# Designing an antibody Fv against a Clostridium HNH endonuclease

The target is an HNH endonuclease from Clostridium, possibly a single domain of it: MEQCKVCGKNLDIKVHDIIKRNQCSVMSQAPINKVCLCSKHSRYALDVRSKLYLQKKLFKLFSKKYYHKDEIEQLLRIDREDVDNLVRNLNWKKEGYENMEIIKTCMGGILYAK

Starting Fv (each chain numbered sequentially; H: marks heavy, L: light, and target residues have no prefix): VH: DVQLQESGPSLVKPSQTLSLTCSVTGDSITSGSWSWIRKFPGNRLEYMGFVKSSGNTYYNPSLKSRISITRDTSKNQYYLDLNSVTTEDTATYYCANLSRGYWGQGTLVTVSA VL: DIVLTQSPATLSVTPGNSVSLSCRASQSIRTSLHWYQQKSHESPRLLIKYANKLESGIPSRFSGSGSGTDFTLSINSVETEDFGMYFCQQDNSYPRTFGGGTKLEIK

Computed backbone of the complex, before any changes:
């Protein structure tokens, strides 16, 4: 049952992206980037609170220091082509891509302060 | 349990279209990237292309306009069409999802007059 | 296209000895290099992903190393079941490409 993230009601629910396509196009494909909001609370998707909420989930999801592309694909539930786009400009190591660089890129290039 | 199974003719005449079906069970083709790969006599492997979750395709430039990969999501099947085949297209054809580690058993297709 | 050059083309070995197989990329593929084994009449079997990550169910006598352009598959104490073809494969760039293979055969 789809419920508004802010008020918990289930009327007039629409799905919104927290990180917009112009901030990180890959995140438009990622389920973790979606939030259900009623019409009354649609502005939450623009609010810094939604960014902090997503960022917290990403830190929990990417708790390991390094990830290879197949792990990123599975965790974000996106196609490999989107993973290739996400990591295209990231520094790499033998262990993979650093979690903080992945999270920062998912957040549109910045990390949000509380 | 995920299974990929190729089906189609084992013999195709030159200049005809080679058409193969991959039947997928245990996973949905509406998610992920679903590929065709072939192995030539002499053990050379070639990645032919894929169809991804959006329905968009990628084709190896070596195959140019000869290749078409399509799908029928209601049947959970995806397809290879390779036009204007020659004897050089004789190979074992595999359907695969490499990122998820799925391979079909492969089917040998011989192109011969 | 990224060319993967495998050497040697054929490697003859007595069971119990150790071997190393080389895969060299024509340009950096970072760590996006994967190793497959293919025995006669079978589908390719993934052994190692991302240069050095052993797949579940693959014996620990298999290991991998390298990054950038130079990669190695090592088999410590070859067993009779290990004979067959070995391919490297890259997915750093499209089209994805395979190496020409190394045939591991009994001496």
């Amino acid at each position: 049952m789809e419920q508004c993230k802010v008020c918990g009601k289930n009327l007039d629910i629409k799905v919104h992206d927290i990180i917009k396509r112009n901030q990180c196009s890959v995140m438009s494909q990622a389920p973790i980037n979606k939030v259900c909001l009623c019409s009354k609370h649609s502005r939450y998707a623009l609010d810094v609170r939604s960014k902090l909420y997503l960022q917290k989930k990403l830190f929990k999801l990417f708790s390991k220091k390094y990830y290879h592309k197949d792990e990123i694909e599975q965790l974000l539930r996106i196609d490999r082509e989107d993973v290739d786009n996400l990591v295209r400009n990231l520094n790499w190591k033998k262990e993979g891509y650093e979690n903080m660089e992945i999270i920062k890129t998912c957040m549109g290039g910045i990390l949000y302060a509380k | 349990d995920v299974q990929l199974q190729e089906s189609g003719p084992s013999l195709v005449k030159p200049s005809q279209t080679l058409s193969l079906t991959c039947s997928v069970t245990g996973d949905s083709i509406t998610s992920g990237s679903w590929s065709w790969i072939r192995k030539f006599p002499g053990n050379r492997l070639e990645y032919m292309g894929f169809v991804k979750s959006s329905g968009n395709t990628y084709y190896n430039p070596s195959l140019k306009s000869r290749i078409s990969i399509t799908r029928d999501t209601s049947k959970n099947q995806y397809y290879l069409d390779l036009n204007s085949v020659t004897t050089e297209d004789t190979a074992t054809y595999y359907c695969a999802n490499l990122s998820r580690g799925y391979w079909g058993q492969g089917t040998l297709v011989t192109v011969s007059a | 296209d990224i060319v993967l050059t495998q050497s040697p083309a054929t490697l003859s070995v007595t069971p119990g000895n150790s071997v190393s197989l080389s895969c060299r990329a024509s340009q950096s593929i970072r760590t996006s290099l994967h190793w497959y084994q293919q025995k006669s009449h079978e589908s390719p079997r993934l052994l190692i992903k991302y240069a050095n990550k052993l797949e579940s169910g693959i014996p620990s006598r298999f290991s991998g190393s390298g990054s950038g352009t130079d990669f190695t598959l090592s088999i410590n104490s070859v067993e009779t079941e290990d004979f067959g073809m070995y391919f490297c494969q890259q997915d750093n760039s499209y089209p994805r490409t395979f190496g020409g293979g190394t045939k591991l055969e009994i001496k």

All structures and binding changes here are computational predictions, not experimental observations.

## CDR-H3 and the surface around Asp70

What happens when H:G101Y replaces a CDR-H3 glycine with tyrosine?

Result: The mutation is predicted to boost binding greatly over the starting design, and it is carried forward. H:Gly101 has no lasting contact with the target, whereas H:Tyr101 hydrogen-bonds to Asp70. Nearby, H:Ser99 gains packing and a backbone hydrogen bond with Arg80, although H:Ser53 loses its backbone hydrogen bond to Asp79. Tyrosine probably helps by reaching a carboxylate that glycine cannot, and it may also steady the loop.

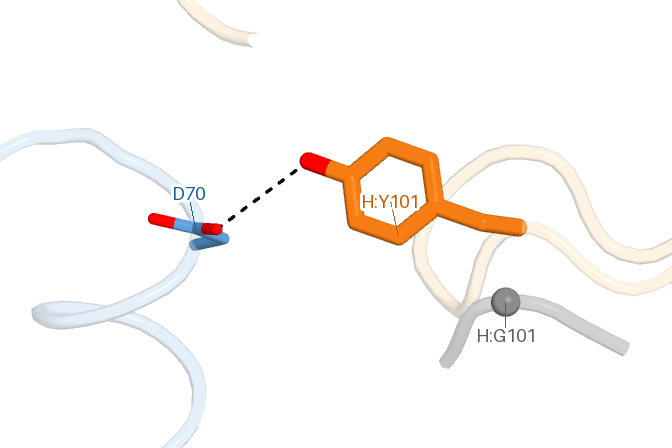
H:G101Y is shown beside Asp70, with the old side chain in gray, the new one in orange and the target in blue. Only one of the repeated predictions is pictured each time, with dashes for its possible hydrogen bonds; the description keeps to bonds found in a majority of the models.

## CDR-L1 and the CDR2 loops

How does the design respond to an aspartate in CDR-L1, L:T31D?

Result: In silico, this variant underperforms the best design so far by a wide margin and is dropped. L:Thr31 rests against Trp92 and Lys94, while L:Asp31 only grazes His68, Trp92, Lys93 and Lys94. Despite the neighboring lysines, no salt bridge forms. A plausible cost is that the carboxylate gives up some of its surrounding water beside the tryptophan without gaining a partner.

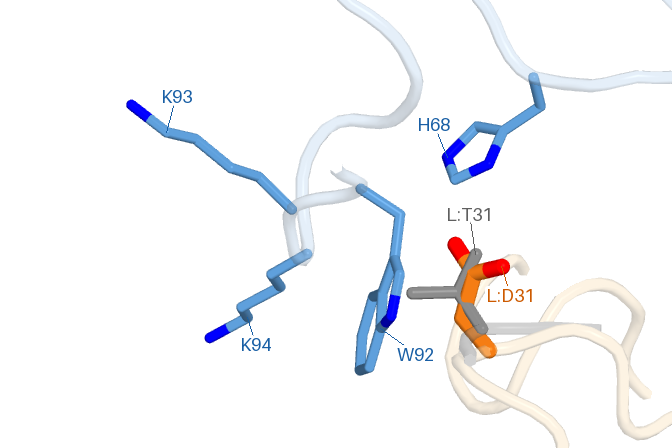
L:T31D is shown with target residues His68, Trp92, Lys93 and Lys94.

What follows when H:F50S and L:Y50E together exchange aromatic rings for polar side chains?

Result: The pair is predicted to diminish binding, so neither mutation is kept. H:Phe50 lies against Glu81, a contact that serine does not maintain. L:Tyr50 covers His68, Lys69 and Asp70 and hydrogen-bonds to Arg80 and the Asp70 backbone. L:Glu50 retains only the His68 packing and brings a negative charge close to Asp70.

Elsewhere, H:Tyr101 loses its bond to Asp70, while H:Ser53 regains its backbone bond to Asp79. Lost packing and charge repulsion are likely causes, but this variant cannot divide the cost between the mutations.

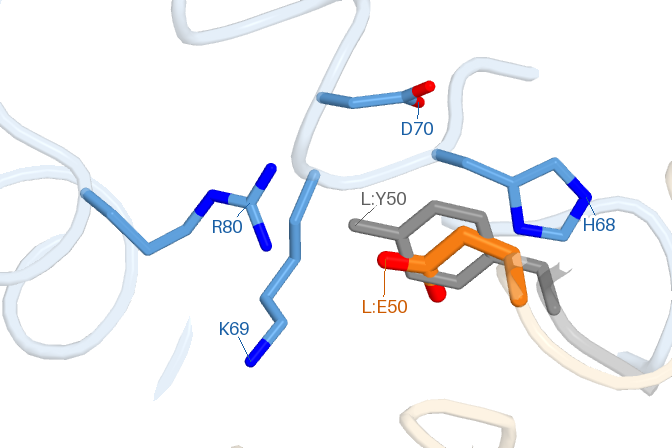
L:Y50E is shown with target residues His68, Lys69, Asp70 and Arg80.

What does a long, positive side chain do in CDR-L1, as in L:S32R?

Result: Predicted binding is sharply diminished, and the serine stays. L:Ser32 makes only glancing contact with Lys69. With arginine, the complex cannot be modelled reliably, so there are no new contacts to interpret. Crowding or repulsion near Lys69 is a reasonable guess.

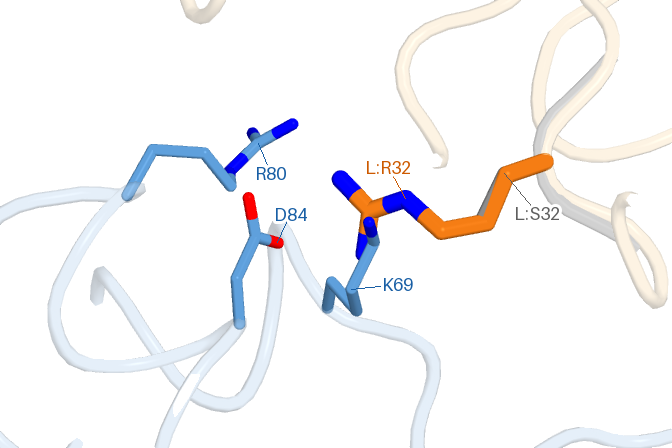
L:S32R is overlaid on the earlier design's pose, with target residues Lys69, Arg80 and Asp84.

What does a short, negative side chain do at the same position, as in L:S32D?

Result: This variant outperforms the best design so far in silico and takes its place. The faint contact of L:Ser32 with Lys69 becomes a salt bridge from L:Asp32. The positive H:Tyr101 outcome is thus joined by a gain on the light chain, apparently from charge complementarity. L:Arg96 now also lies near the like-charged Lys69, but the new pairing seems to outweigh any repulsion.

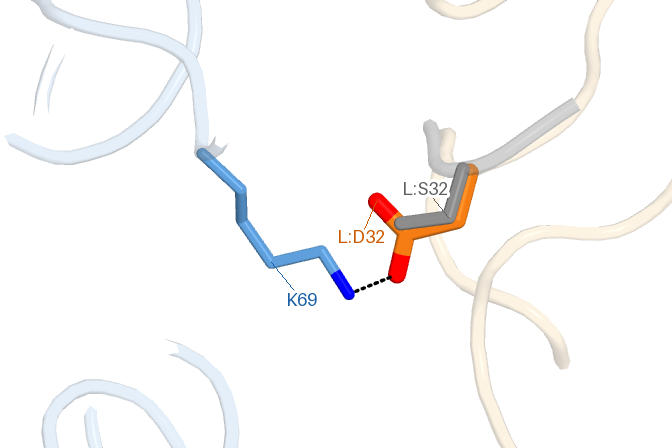
L:S32D is shown with target residue Lys69.

How does H:F50I, which swaps a CDR-H2 ring for a branched hydrocarbon, affect the design?

Result: Predicted binding is essentially unchanged, and phenylalanine is retained. H:Ile50 gives up the packing against Glu81. In addition, L:Tyr94 loses its hydrogen bond to Glu81 and H:Ser99 lets go of Arg80, while H:Lys52 gains a salt bridge to Glu81. That bridge may offset the losses, and the ring itself appears dispensable.

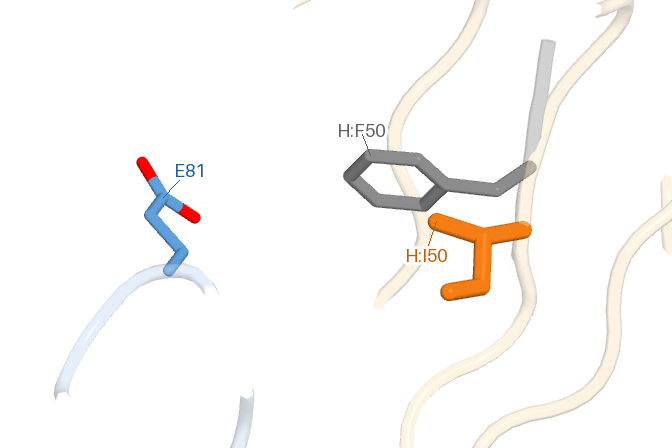
H:F50I is shown with target residue Glu81.

What is the effect of removing a methyl group in CDR-L1 with L:T31S?

Result: The variant is about level with the best design so far in silico and is not adopted. L:Thr31 leans on Trp92 in that design, whereas L:Ser31 merely brushes Trp92, Lys93 and Lys94. Serine and aspartate both loosen this packing, yet only aspartate is costly. This suggests that the trouble with L:T31D lies mainly in its charge.

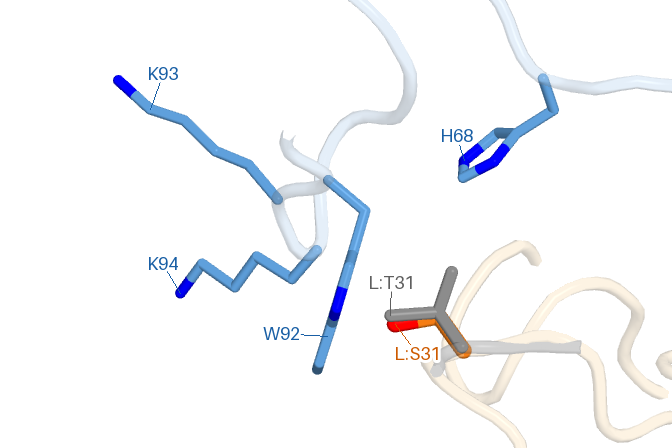
L:T31S is shown with target residues His68, Trp92, Lys93 and Lys94.

## The charged surface around Lys69, Asp79 and Arg80

What comes of changing both CDR3 loops with H:S99N and L:Y94H?

Result: Computed binding holds steady, and the pair is left behind. H:Asn99 lacks the serine's hydrogen bond to Glu73, but it keeps the packing and backbone bond with Arg80 and adds a side-chain bond there. L:His94 preserves the tyrosine's hydrogen bond to Glu81 without its packing. H:Lys52 also gains salt bridges to Asp79 and Glu81. One polar network seems to replace another of similar value.

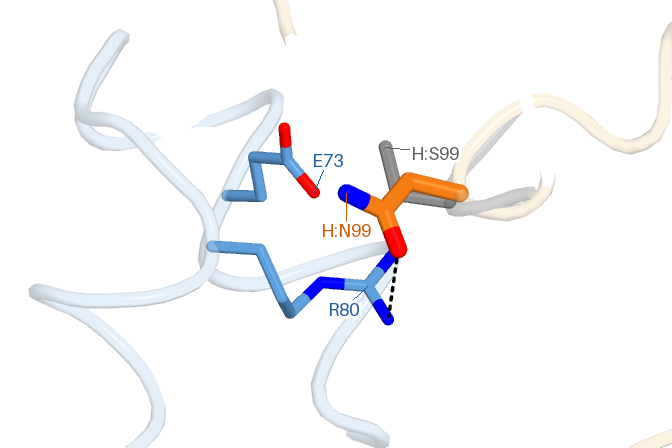
H:S99N is shown with target residues Glu73 and Arg80.

How does a hydrophobic residue fare in CDR-L3, with L:N92I?

Result: No appreciable change in binding is predicted, so asparagine remains. Both L:Asn92 and L:Ile92 only skim Lys69 and Asp84. A side chain so loosely engaged probably has little opportunity to help or harm.

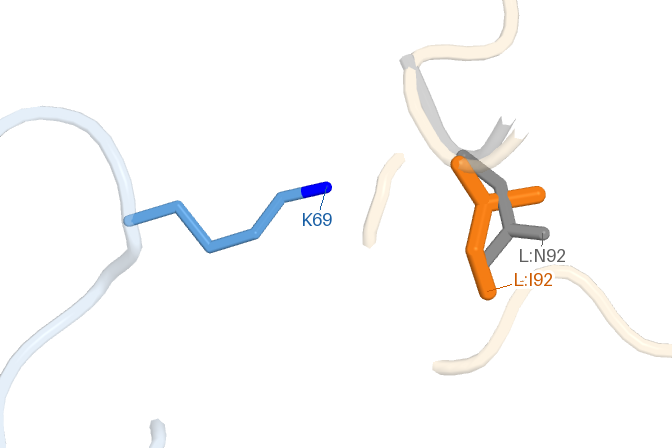
L:N92I is shown with target residue Lys69.

What happens when H:S53Y and L:D32E enlarge a side chain on each chain?

Result: In silico, the variant roughly matches the best design so far, which stays in place. H:Tyr53 loses the serine's hydrogen bond to Asp79 and finds no stable partner. L:Glu32 keeps the salt bridge to Lys69, packs against that lysine and hydrogen-bonds to Tyr97. Meanwhile, H:Lys52 forms salt bridges with Asp79 and Glu81, and L:Arg96 is no longer close to Arg80. Gains and losses may cancel, or each may be small.

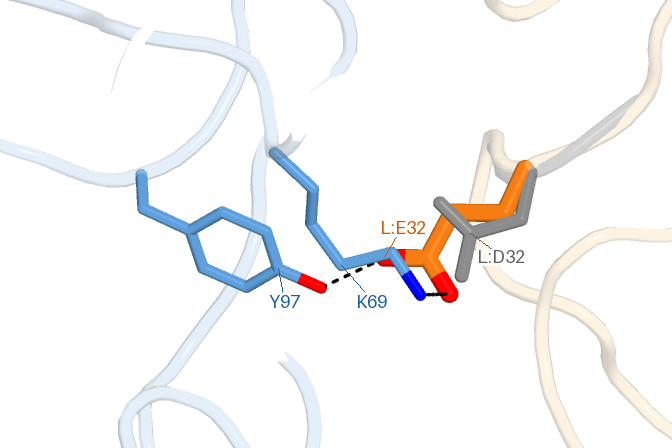
L:D32E is shown with target residues Lys69 and Tyr97.

How do the nonpolar replacements H:S99V and L:N92A work together?

Result: They are predicted to diminish binding greatly and are discarded. H:Val99 still lies against Arg80 but loses the hydrogen bond to Glu73 and the backbone bond to Arg80. L:Ala92, like the asparagine, is scarcely engaged. Hydrogen bonds also vanish between H:Tyr101 and Asp70, H:Ser53 and Asp79, and L:Arg30 and the Val87 backbone. L:Arg30 comes near the like-charged Lys69, while H:Lys52 gains salt bridges to Asp79 and Glu81.

A branched, nonpolar valine may disturb CDR-H3 in these charged surroundings. Neither mutation is tested alone, however, so the alanine could contribute.

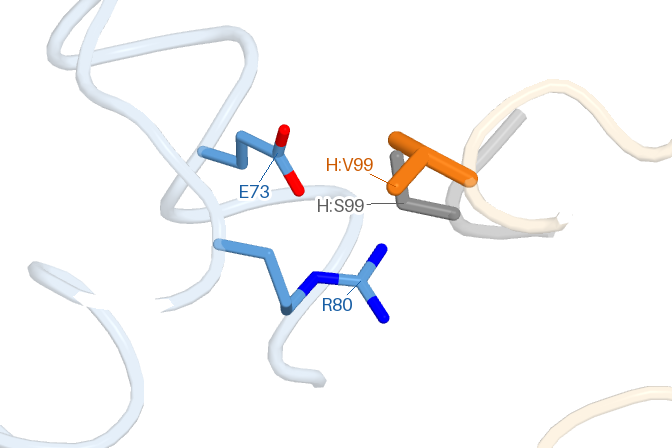
H:S99V is shown with target residues Glu73 and Arg80.

What does H:K52R in CDR-H2 do when combined with L:N92L?

Result: The combination is predicted to boost binding, and both mutations enter the best design so far. H:Lys52 hardly reaches Asp79 and Glu81, whereas H:Arg52 packs against Asp79 and forms salt bridges with Asp79 and Asp82. L:Leu92 stays at the fringe of Lys69 and Asp84, as the asparagine does. Arginine's broad guanidinium group suits neighboring carboxylates and offers a plausible explanation, although its effect is not separated from the leucine's.

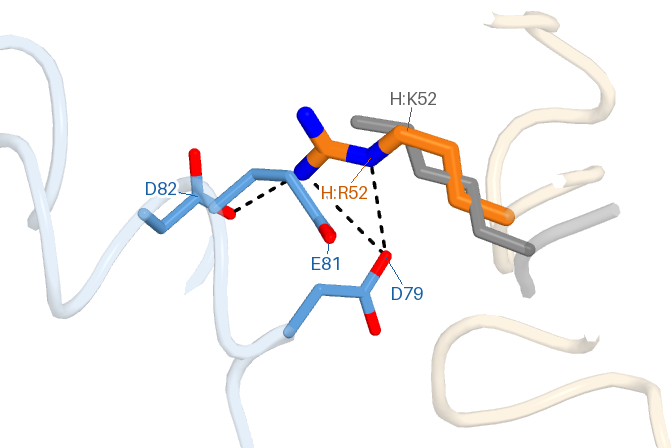
H:K52R is shown with target residues Asp79, Glu81 and Asp82.

## CDR-L2 and the stretch from His68 to Asp70

What is the effect of L:Y50D on its own?

Result: The variant underperforms in silico, so tyrosine is kept. L:Tyr50 spans His68, Lys69 and Asp70 and hydrogen-bonds to the Asp70 backbone. L:Asp50 packs only against His68 and places its charge near Asp70. L:Lys53 gains a salt bridge to Glu71, but H:Ser99 loses its backbone bond to Arg80. The pattern echoes L:Y50E and suggests that an acid here both covers less surface and repels the target.

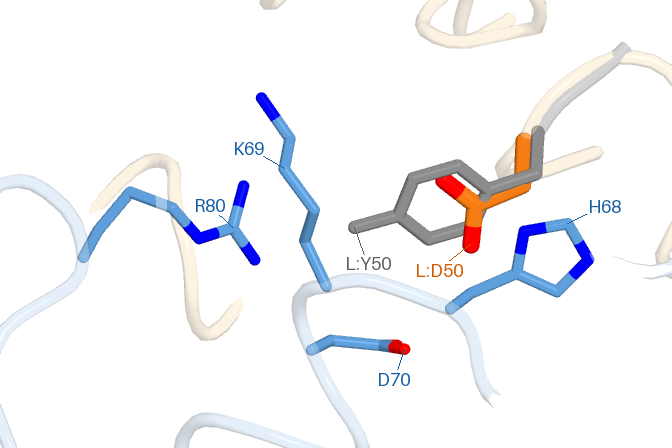
L:Y50D is shown with target residues His68, Lys69, Asp70 and Arg80.

How do the uncharged replacements L:Y50L and L:K53Q fare in this loop?

Result: This pair underperforms the best design so far heavily in silico and is set aside. L:Leu50 packs against the same residues as tyrosine but lacks its hydrogen bond to the Asp70 backbone. L:Gln53 keeps the lysine's contact with His68 and adds a hydrogen bond to it. Farther away, H:Ser53 and H:Ser99 lose their backbone bonds to Asp79 and Arg80, respectively.

Removing a hydroxyl and a positive charge near an acidic stretch may matter. Still, the contacts do not fully explain so large a drop or show which mutation causes it.

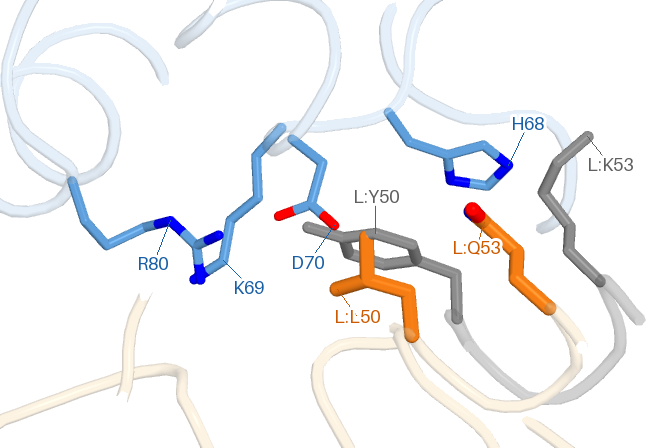
L:Y50L and L:K53Q are shown with target residues His68, Lys69, Asp70 and Arg80.

## CDR-H2 beside Asp79

What happens when H:S53G removes a side chain altogether?

Result: Binding is predicted to stay about the same, and the mutation is not taken up. H:Ser53 hydrogen-bonds to Asp79 through its backbone and side chain, while H:Gly53 makes no persistent contact. These bonds seem to add little, perhaps because water can replace them and H:Arg52 already engages Asp79.

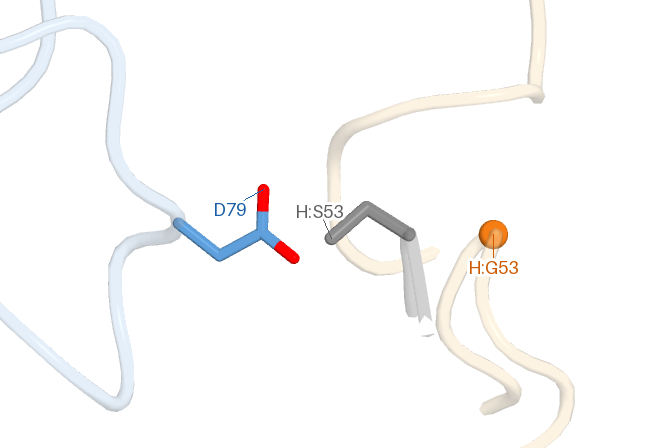
H:S53G is shown with target residue Asp79.

What happens when H:S53D puts a carboxylate there?

Result: The mutation diminishes predicted binding, and serine stays. H:Asp53 presses against Asp79 without the serine's hydrogen bonds, bringing negative charges together. Since glycine sheds the same bonds at no clear cost, repulsion is the likelier cause.

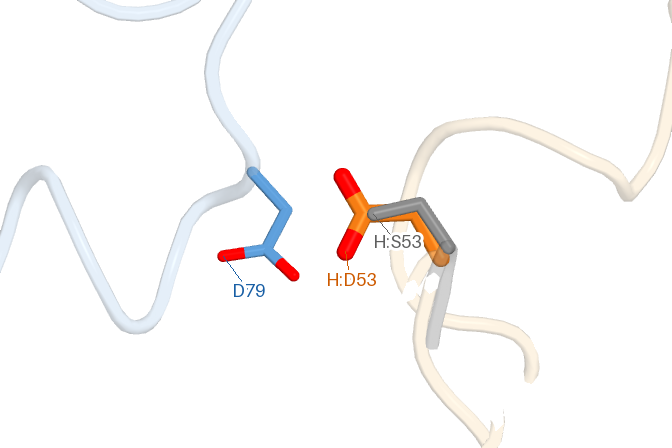
H:S53D is shown with target residue Asp79.

## The whole interface

The best design overall carries H:K52R, H:G101Y, L:S32D and L:N92L. It far outperforms the starting Fv in silico, and its interface is modelled with confidence.

Final Fv: VH: DVQLQESGPSLVKPSQTLSLTCSVTGDSITSGSWSWIRKFPGNRLEYMGFVRSSGNTYYNPSLKSRISITRDTSKNQYYLDLNSVTTEDTATYYCANLSRYYWGQGTLVTVSA VL: DIVLTQSPATLSVTPGNSVSLSCRASQSIRTDLHWYQQKSHESPRLLIKYANKLESGIPSRFSGSGSGTDFTLSINSVETEDFGMYFCQQDLSYPRTFGGGTKLEIK

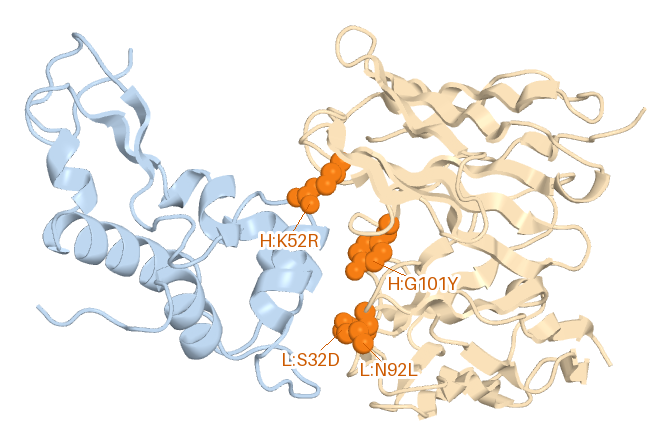
The final complex is shown with the target in pale blue, the binder in pale orange and the side chains that differ from the start as orange spheres.

The predictions favor a binder that gives the target's charged residues suitable partners. The clearest cases are H:Tyr101, which hydrogen-bonds to Asp70, and an acid at L:32 facing Lys69. H:Arg52 against Asp79 and Asp82 is also favored, though it is tested only alongside L:Leu92. L:Tyr50 is preferred along His68 to Asp70, and a small polar residue appears to suit H:99 beside Arg80. L:Arg30, L:Lys49 and L:Asp91 supply further modelled contacts, but their importance is untested.

There is some latitude elsewhere, as isoleucine at H:50 or L:92, glycine at H:53 and serine at L:31 each leave predicted binding about level. The predictions disfavor acids at L:50 and H:53, where they face target aspartates, as well as aspartate at L:31 and arginine at L:32. They also argue against combining H:S99V with L:N92A, or L:Y50L with L:K53Q.